Fitting a nanobody to a sigma factor region 4 domain

This site posed the problem of covering greasy and charged surface at once. Leucine, isoleucine and proline side chains lay close to acidic and basic ones, on helices and the loops around them, so a binder had to bury the hydrocarbon without leaving polar groups stranded. The target was an RNA polymerase sigma factor 70 region 4 type 2 domain-containing protein from Spirochaetota, and the binder was a nanobody of 119 residues. All the structures and binding effects described here came from prediction, and none from measurement.

Target sequence: MDRYSIKEIAEILKIHPKAAKSRLHRAGILPVSYVGQAALYSPDAIEAIRVVRGRGRPKQNKKQSQGC

Starting nanobody: EVQLVESGGGVVQPGGSLRLSCAASGSVSNILLMAWYRQAPGKQRELVALILASGRTSSADSVKGRFTISRVNAKDTVYLQMNSLRPEDTALYYCYMIQLVGGENPSYWGQGTLVTVSS

Here is the predicted structure of the unmutated complex.
């Protein structure tokens, strides 16, 4: 399977390279290989970062308990 | 809103061929990527092949030379031609798409079509 740099992922998703880098970092997604010092990512990273990390963690005024 | 509908799955003997189809309908515009994923029982879902808006394709090493992804732009349809099928190709195959809408990247999944390769 082809591997993609941060720049290539950004081009695929039509987002800024800095945004792609930030999303990869926040999602904890690591490179699967390197060419020289260029980090390359699995294509599965594209689905993983097309949304902002932290989705589905509600931060409401509600308590974190289950019984109150 | 986009709906993806897969077809073409079935039972086939080892060495056989199948062609999967995925038709996109609804508000289909600005497709960034279409792909096929598969999931076998007890395994993680894995990317099989993708096609970018540019027409550039890529496929998993396990299927290279046997599977070909293609797209018919006029019909918003993507195909997966599967040749030289092996028992390890048995899986539920999902169509996938990423769209660009208002600066966002919504994605869509089909419900899947079952491919069984057995003698």
């Amino acid at each position: 399977m082809d591997r993609y740099s941060i720049k290539e992922i950004a081009e695929i998703l039509k987002i800024h390279p800095k945004a792609a880098k930030s999303r990869l970092h926040r999602a904890g997604i690591l490179p699967v290989s390197y060419v020289g010092q260029a980090a390359l990512y699995s294509p599965d990273a594209i689905e993983a970062i097309r949304v902002v990390r932290g989705r589905g963690r509600p931060k409401q005024n509600k308590k974190q308990s289950q019984g109150c | 809103e986009v709906q993806l509908v897969e077809s073409g799955g079935g039972v086939v003997q080892p060495g056989g061929s199948l062609r999967l189809s995925c038709a996109a309908s609804g508000s289909v515009s600005n497709i960034l990527l279409m792909a096929w994923y598969r999931q076998a029982p007890g395994k993680q879902r894995e990317l099989v092949a993708l096609i970018l808006a540019s027409g550039r394709t890529s496929s998993a090493d396990s299927v290279k030379g046997r599977f070909t992804i293609s797209r018919v732009n006029a019909k918003d349809t993507v195909y997966l031609q599967m040749n030289s099928l092996r028992p390890e190709d048995t899986a539920l195959y999902y169509c996938y798409m990423i769209q660009l809408v208002g600066g966002e990247n919504p994605s869509y999944w089909g419900q899947g079509t079952l491919v069984t390769v057995s003698s």

Residues are numbered sequentially along each chain, without an antibody numbering scheme. In the starting model, the nanobody's CDR1 lay against target L13, K14 and I46, while CDR2 and the nearby framework met target M1, D2, I12 and P43. CDR3 reached target L13, K14, E47 and R50. Each variant was built on the best design so far, the incumbent, and compared with it.

S58->T, in CDR2, was predicted to impair binding. The serine had rested against target D2 and hydrogen-bonded to both its side chain and its backbone. Threonine kept the hydroxyl but added a methyl group on the beta carbon, and the complex could no longer be modelled with confidence. Branching so near the main chain may have crowded D2 or turned the hydroxyl away.

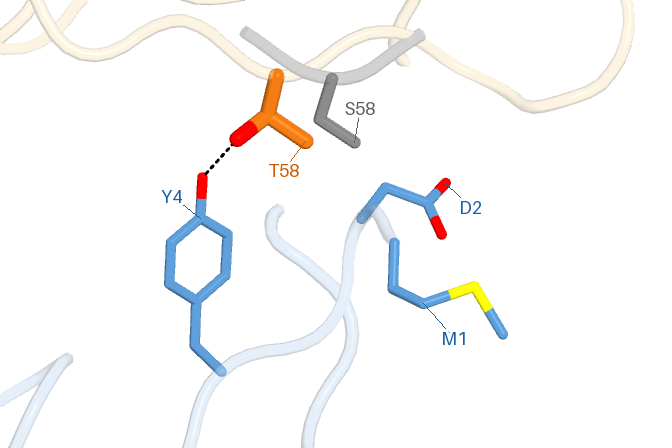
S58->T beside target M1, D2 and Y4, with the old side chain in gray, the new one in orange and the target's residues in blue. Throughout, dashed lines are the polar contacts of just the one model drawn; some don't hold up in repeat predictions, and the text doesn't count them.

S59->R, one step along CDR2, left predicted binding about where it was. The serine only grazed target M1, and the much longer arginine did no more. Its charge apparently found no partner, and the starting design remained the incumbent.

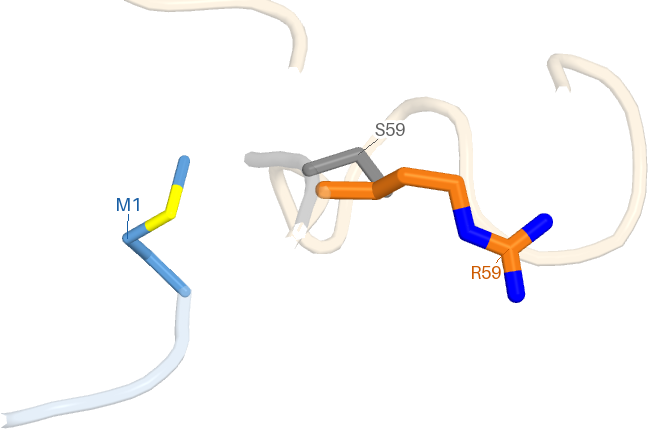
S59->R shown with target M1.

L32->A, in CDR1, came out ahead in the prediction. The leucine had packed against target L13 and K14, whereas the alanine merely brushed target I12. In CDR3, binder L100 now reached target L13, and binder N105 gave up its packing there while gaining a hydrogen bond to the backbone of target R50. The smaller side chain may have let CDR3 settle more comfortably, which would make the leucine's contacts less useful than they looked. A32 was carried forward.

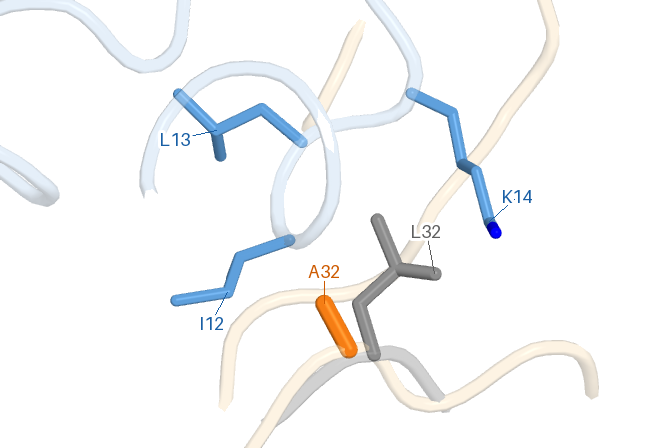
L32->A with target I12, L13 and K14.

With L50->P, in CDR2, the nanobody was far less likely to bind, by the model. The leucine had packed on target P43, and the variant had no reliable placement on the target. Proline lacks a backbone NH and restricts the main chain, so a distorted strand leading into CDR2 may have mattered more than the lost contact.

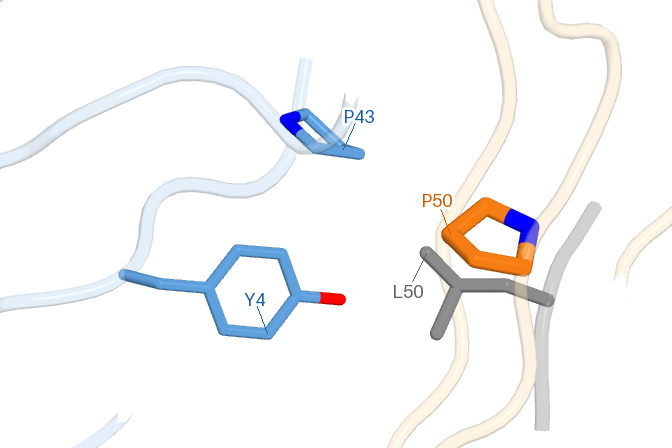
L50->P near target Y4 and P43.

N105->Q, in CDR3, made a much poorer predicted binder. The asparagine had hydrogen-bonded to the backbone of target L13 and R50, and it also packed on R50 and bonded to it through its own main chain. Glutamine offered the same amide one methylene farther out, yet no convincing complex emerged. Backbone partners have little freedom to move, so the longer side chain probably overshot them.

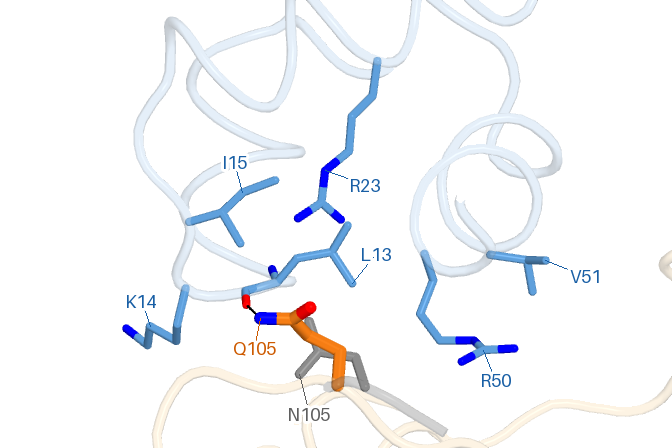
N105->Q among target L13, K14, I15, R23, R50 and V51.

R56->Y, in CDR2, fell far behind in the prediction. In the incumbent, the arginine formed salt bridges with target D2 and E8. Tyrosine could donate a hydrogen bond but had no positive charge to offer these carboxylates, which plausibly explains why the docking became uncertain.

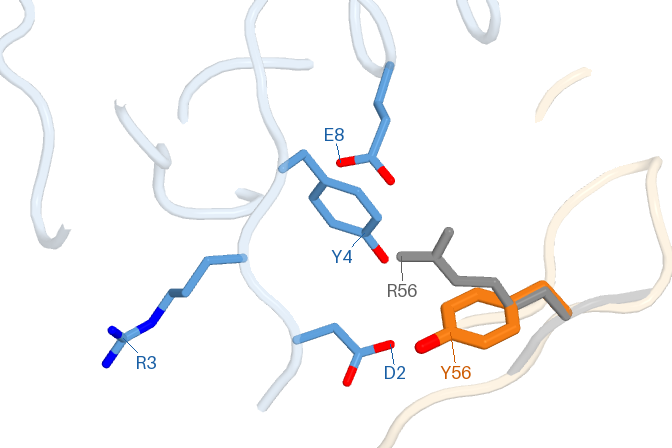
R56->Y, with the variant laid onto the earlier design's pose, beside target D2, R3, Y4 and E8.

L52->M, also in CDR2, was predicted to impair binding severely. The leucine had packed against target I12, and with methionine the model found no dependable arrangement of the two proteins. A slender, flexible chain might fit that spot less well than a branched one, but the contacts did not explain so large an effect from so mild a replacement.

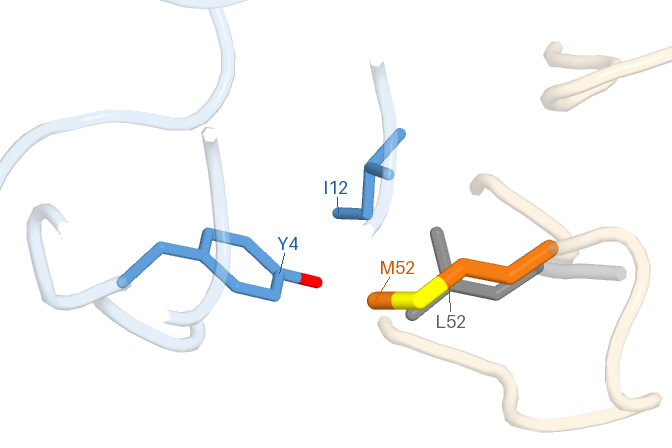
L52->M alongside target Y4 and I12.

R56->I was a far poorer predicted binder than the incumbent. Short, branched and nonpolar, isoleucine could replace neither the reach nor the charge that had tied arginine to target D2 and E8, and the binding mode was left unresolved. Taken with the tyrosine result, this suggested that the acidic patch wanted a positive partner.

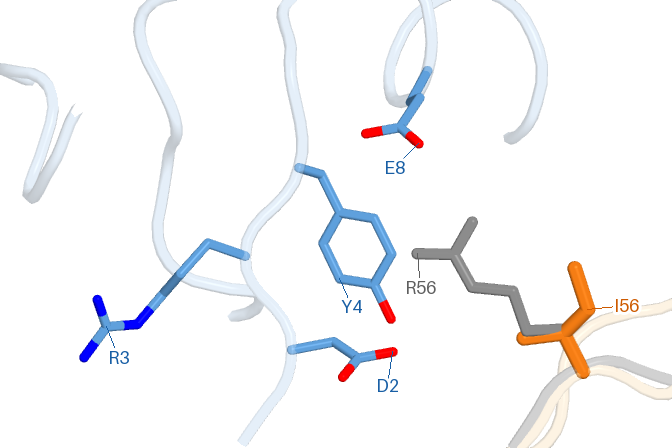
R56->I, with the variant superimposed on the earlier design's pose, next to target D2, R3, Y4 and E8.

S59->L made no appreciable difference to predicted binding. Where serine had only skimmed target M1, the leucine formed a main-chain hydrogen bond with the M1 backbone, a contact that did not involve its side chain. Since arginine had been neutral too, this side chain seemed to contribute little, and the serine stayed.

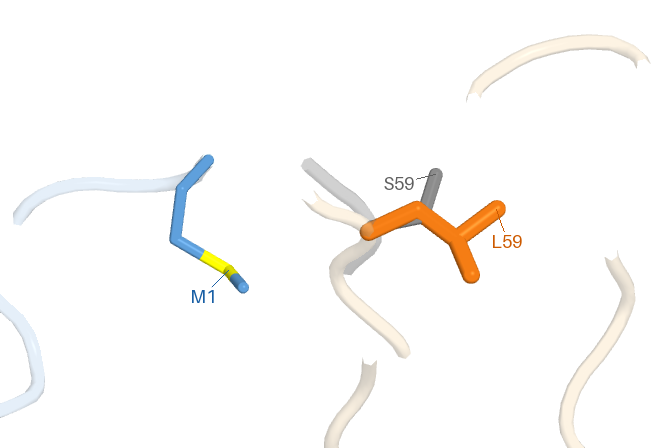
S59->L next to target M1.

I98->R, in CDR3, left the nanobody much less likely to bind, by the model. The isoleucine had nestled against target L13, I46 and R50, and no trustworthy complex was obtained without it. Arginine would have pushed a charge into a largely hydrophobic patch, next to the like charge of R50, and either could have been costly.

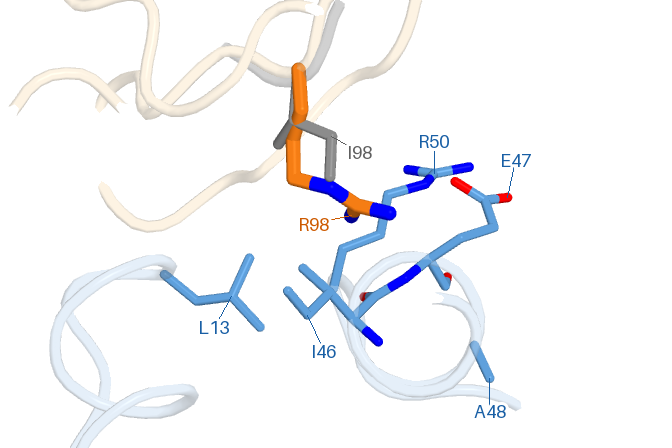
I98->R, with the variant placed in the earlier design's pose, among target L13, I46, E47, A48 and R50.

S58->H came out far behind in the prediction. In this incumbent the serine packed on target D2 and hydrogen-bonded to its backbone. Histidine could also make hydrogen bonds, but its rigid ring was perhaps too bulky for an approach so close to the target's main chain, and the model could not settle on a pose.

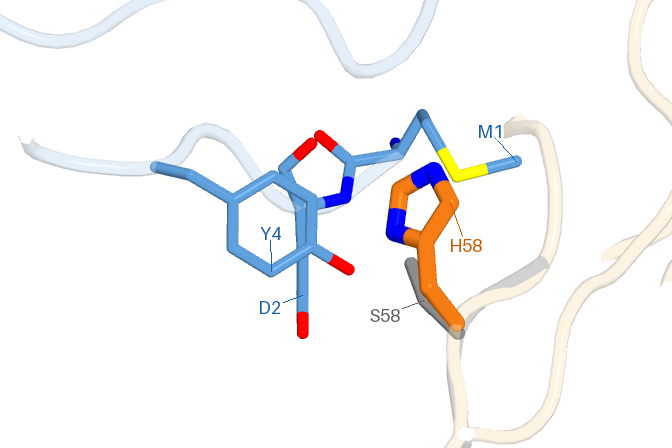
S58->H, with the variant overlaid on the earlier design's pose, beside target M1, D2 and Y4.

S58->N was predicted to improve binding. The asparagine kept the serine's packing on target D2 and its bond to the D2 backbone, and added packing on target M1 and a hydrogen bond to target Y4. Lacking both threonine's beta branch and histidine's ring, it apparently fitted the space while extending its reach. The rest of the interface shifted as well. Binder K64, in the framework, gained a salt bridge with target D2, and in CDR3 the backbone of G103 bonded to target R23 while E104 packed on target V51. Binder L50 lost contact with target P43, and binder N105 lost a hydrogen bond to the target R50 backbone. The benefit may therefore have been partly nonlocal. N58 joined A32 in the incumbent.

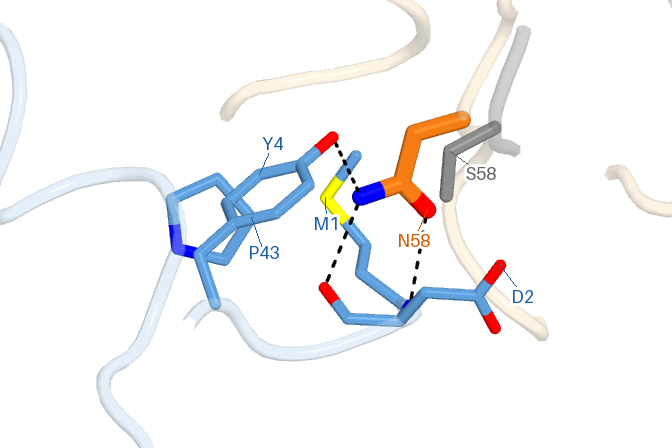
S58->N with target M1, D2, Y4 and P43.

Y96->K, at the base of CDR3, gave a much poorer predicted binder. The tyrosine had both packed on target E47 and hydrogen-bonded to it. Lysine might have paired with that glutamate, but the variant could not be docked with any assurance. The ring's broad surface was probably hard to replace, and nearby target R50 may have repelled the new charge.

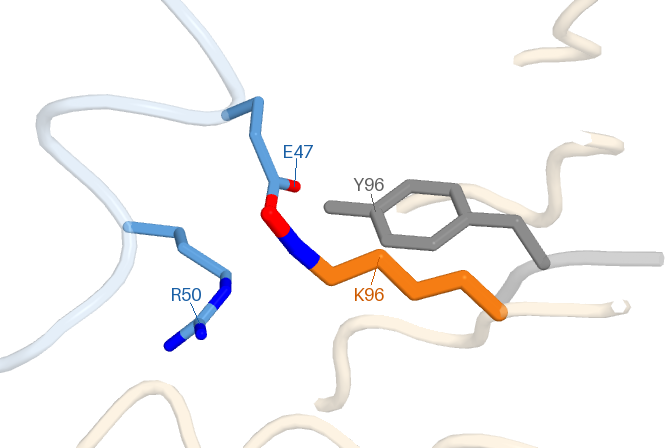
Y96->K by target E47 and R50.

N105->Q, now made on the incumbent carrying N58, was predicted to impair binding heavily. Here the asparagine bonded to the backbone of target L13, packed on target R50 and held R50 through its own main chain. Glutamine again yielded no credible complex. The same outcome in two backgrounds strengthened the inference that side-chain length mattered at this position.

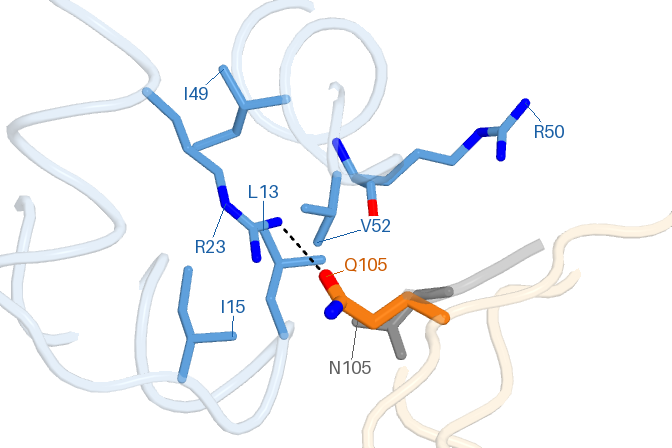
N105->Q surrounded by target L13, I15, R23, I49, R50 and V52.

S107->G, in CDR3, made the nanobody more likely to bind, by the model. The serine had hydrogen-bonded to target R50 and packed against it, whereas glycine made only glancing contact. Binder Y96 now hydrogen-bonded to R50, and binder E104 gained a salt bridge with target R23. Removing the side chain may have given R50 room, or let the loop flex into a better fit. G107 was kept.

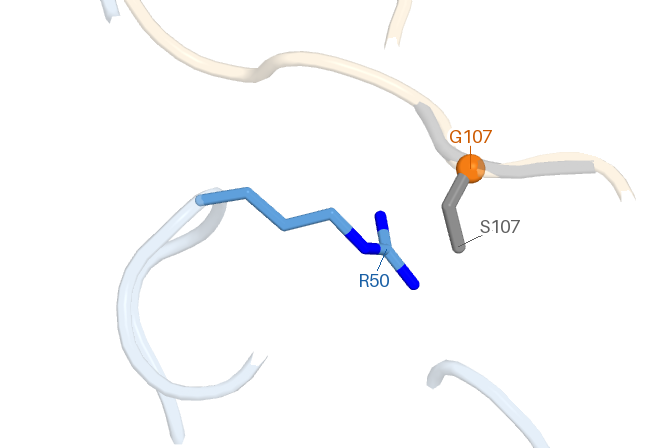
S107->G, with the old binder laid onto the new pose, beside target R50.

G107->H came out well behind in the prediction. It put a ring where glycine had left open space beside target R50, and the placement of the nanobody became doubtful. Glycine, serine and histidine thus fared progressively worse with size, consistent with a shortage of room.

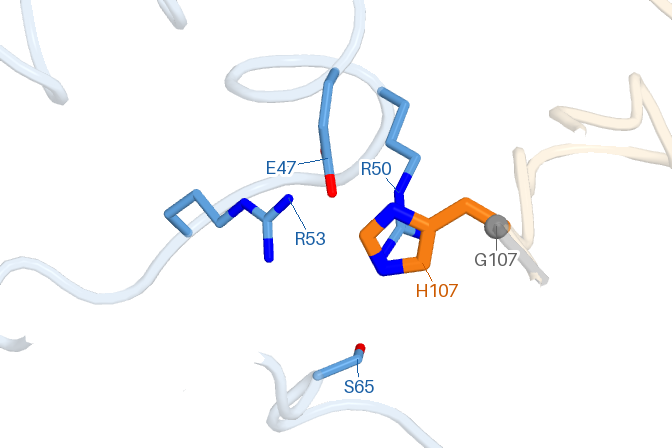
G107->H, with the variant set onto the earlier design's pose, near target E47, R50, R53 and S65.

The best design overall carried L32->A + S58->N + S107->G. It was a far better predicted binder than the starting nanobody, and its interface was modelled with confidence.

Final nanobody: EVQLVESGGGVVQPGGSLRLSCAASGSVSNIALMAWYRQAPGKQRELVALILASGRTNSADSVKGRFTISRVNAKDTVYLQMNSLRPEDTALYYCYMIQLVGGENPGYWGQGTLVTVSS

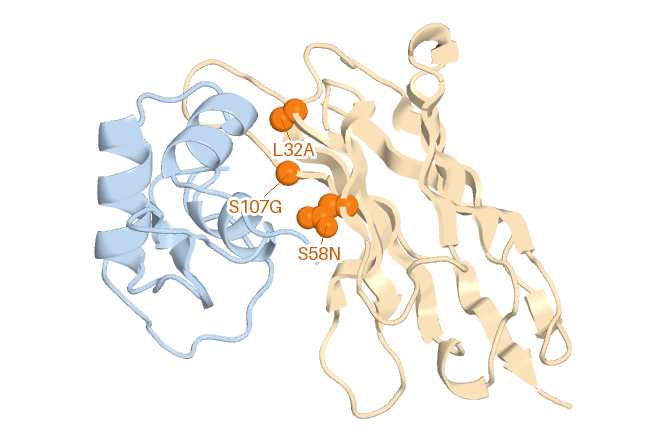
The whole final complex, with the target in pale blue, the binder in pale orange and the side chains that differ from the start as orange spheres.

For this target, the predictions favored aliphatic side chains against the hydrophobic surface: binder I98 on target L13 and R50, and binder L52 on target I12. Binder L33, L47 and L100 added packing, though they were never varied. The target's acidic N-terminal region was best served by the positive charge of binder R56, finally paired with target E8, and by the compact amide of binder N58 against target M1, D2 and Y4. Around target E47, R50 and the L13 backbone, the models preferred the aromatic ring of binder Y96 and the short amide of binder N105. Salt bridges from binder K64 to target D2 and from binder E104 to target R23 completed the modelled interface, also untested by replacement.

Small residues were favored at binder positions 32 and 107, even at the cost of direct contacts, while position 59 seemed indifferent. The predictions argued against proline at 50, methionine at 52, an uncharged residue at 56, a beta branch or ring at 58, a positive charge at 96 or 98, a longer amide at 105 and bulk at 107.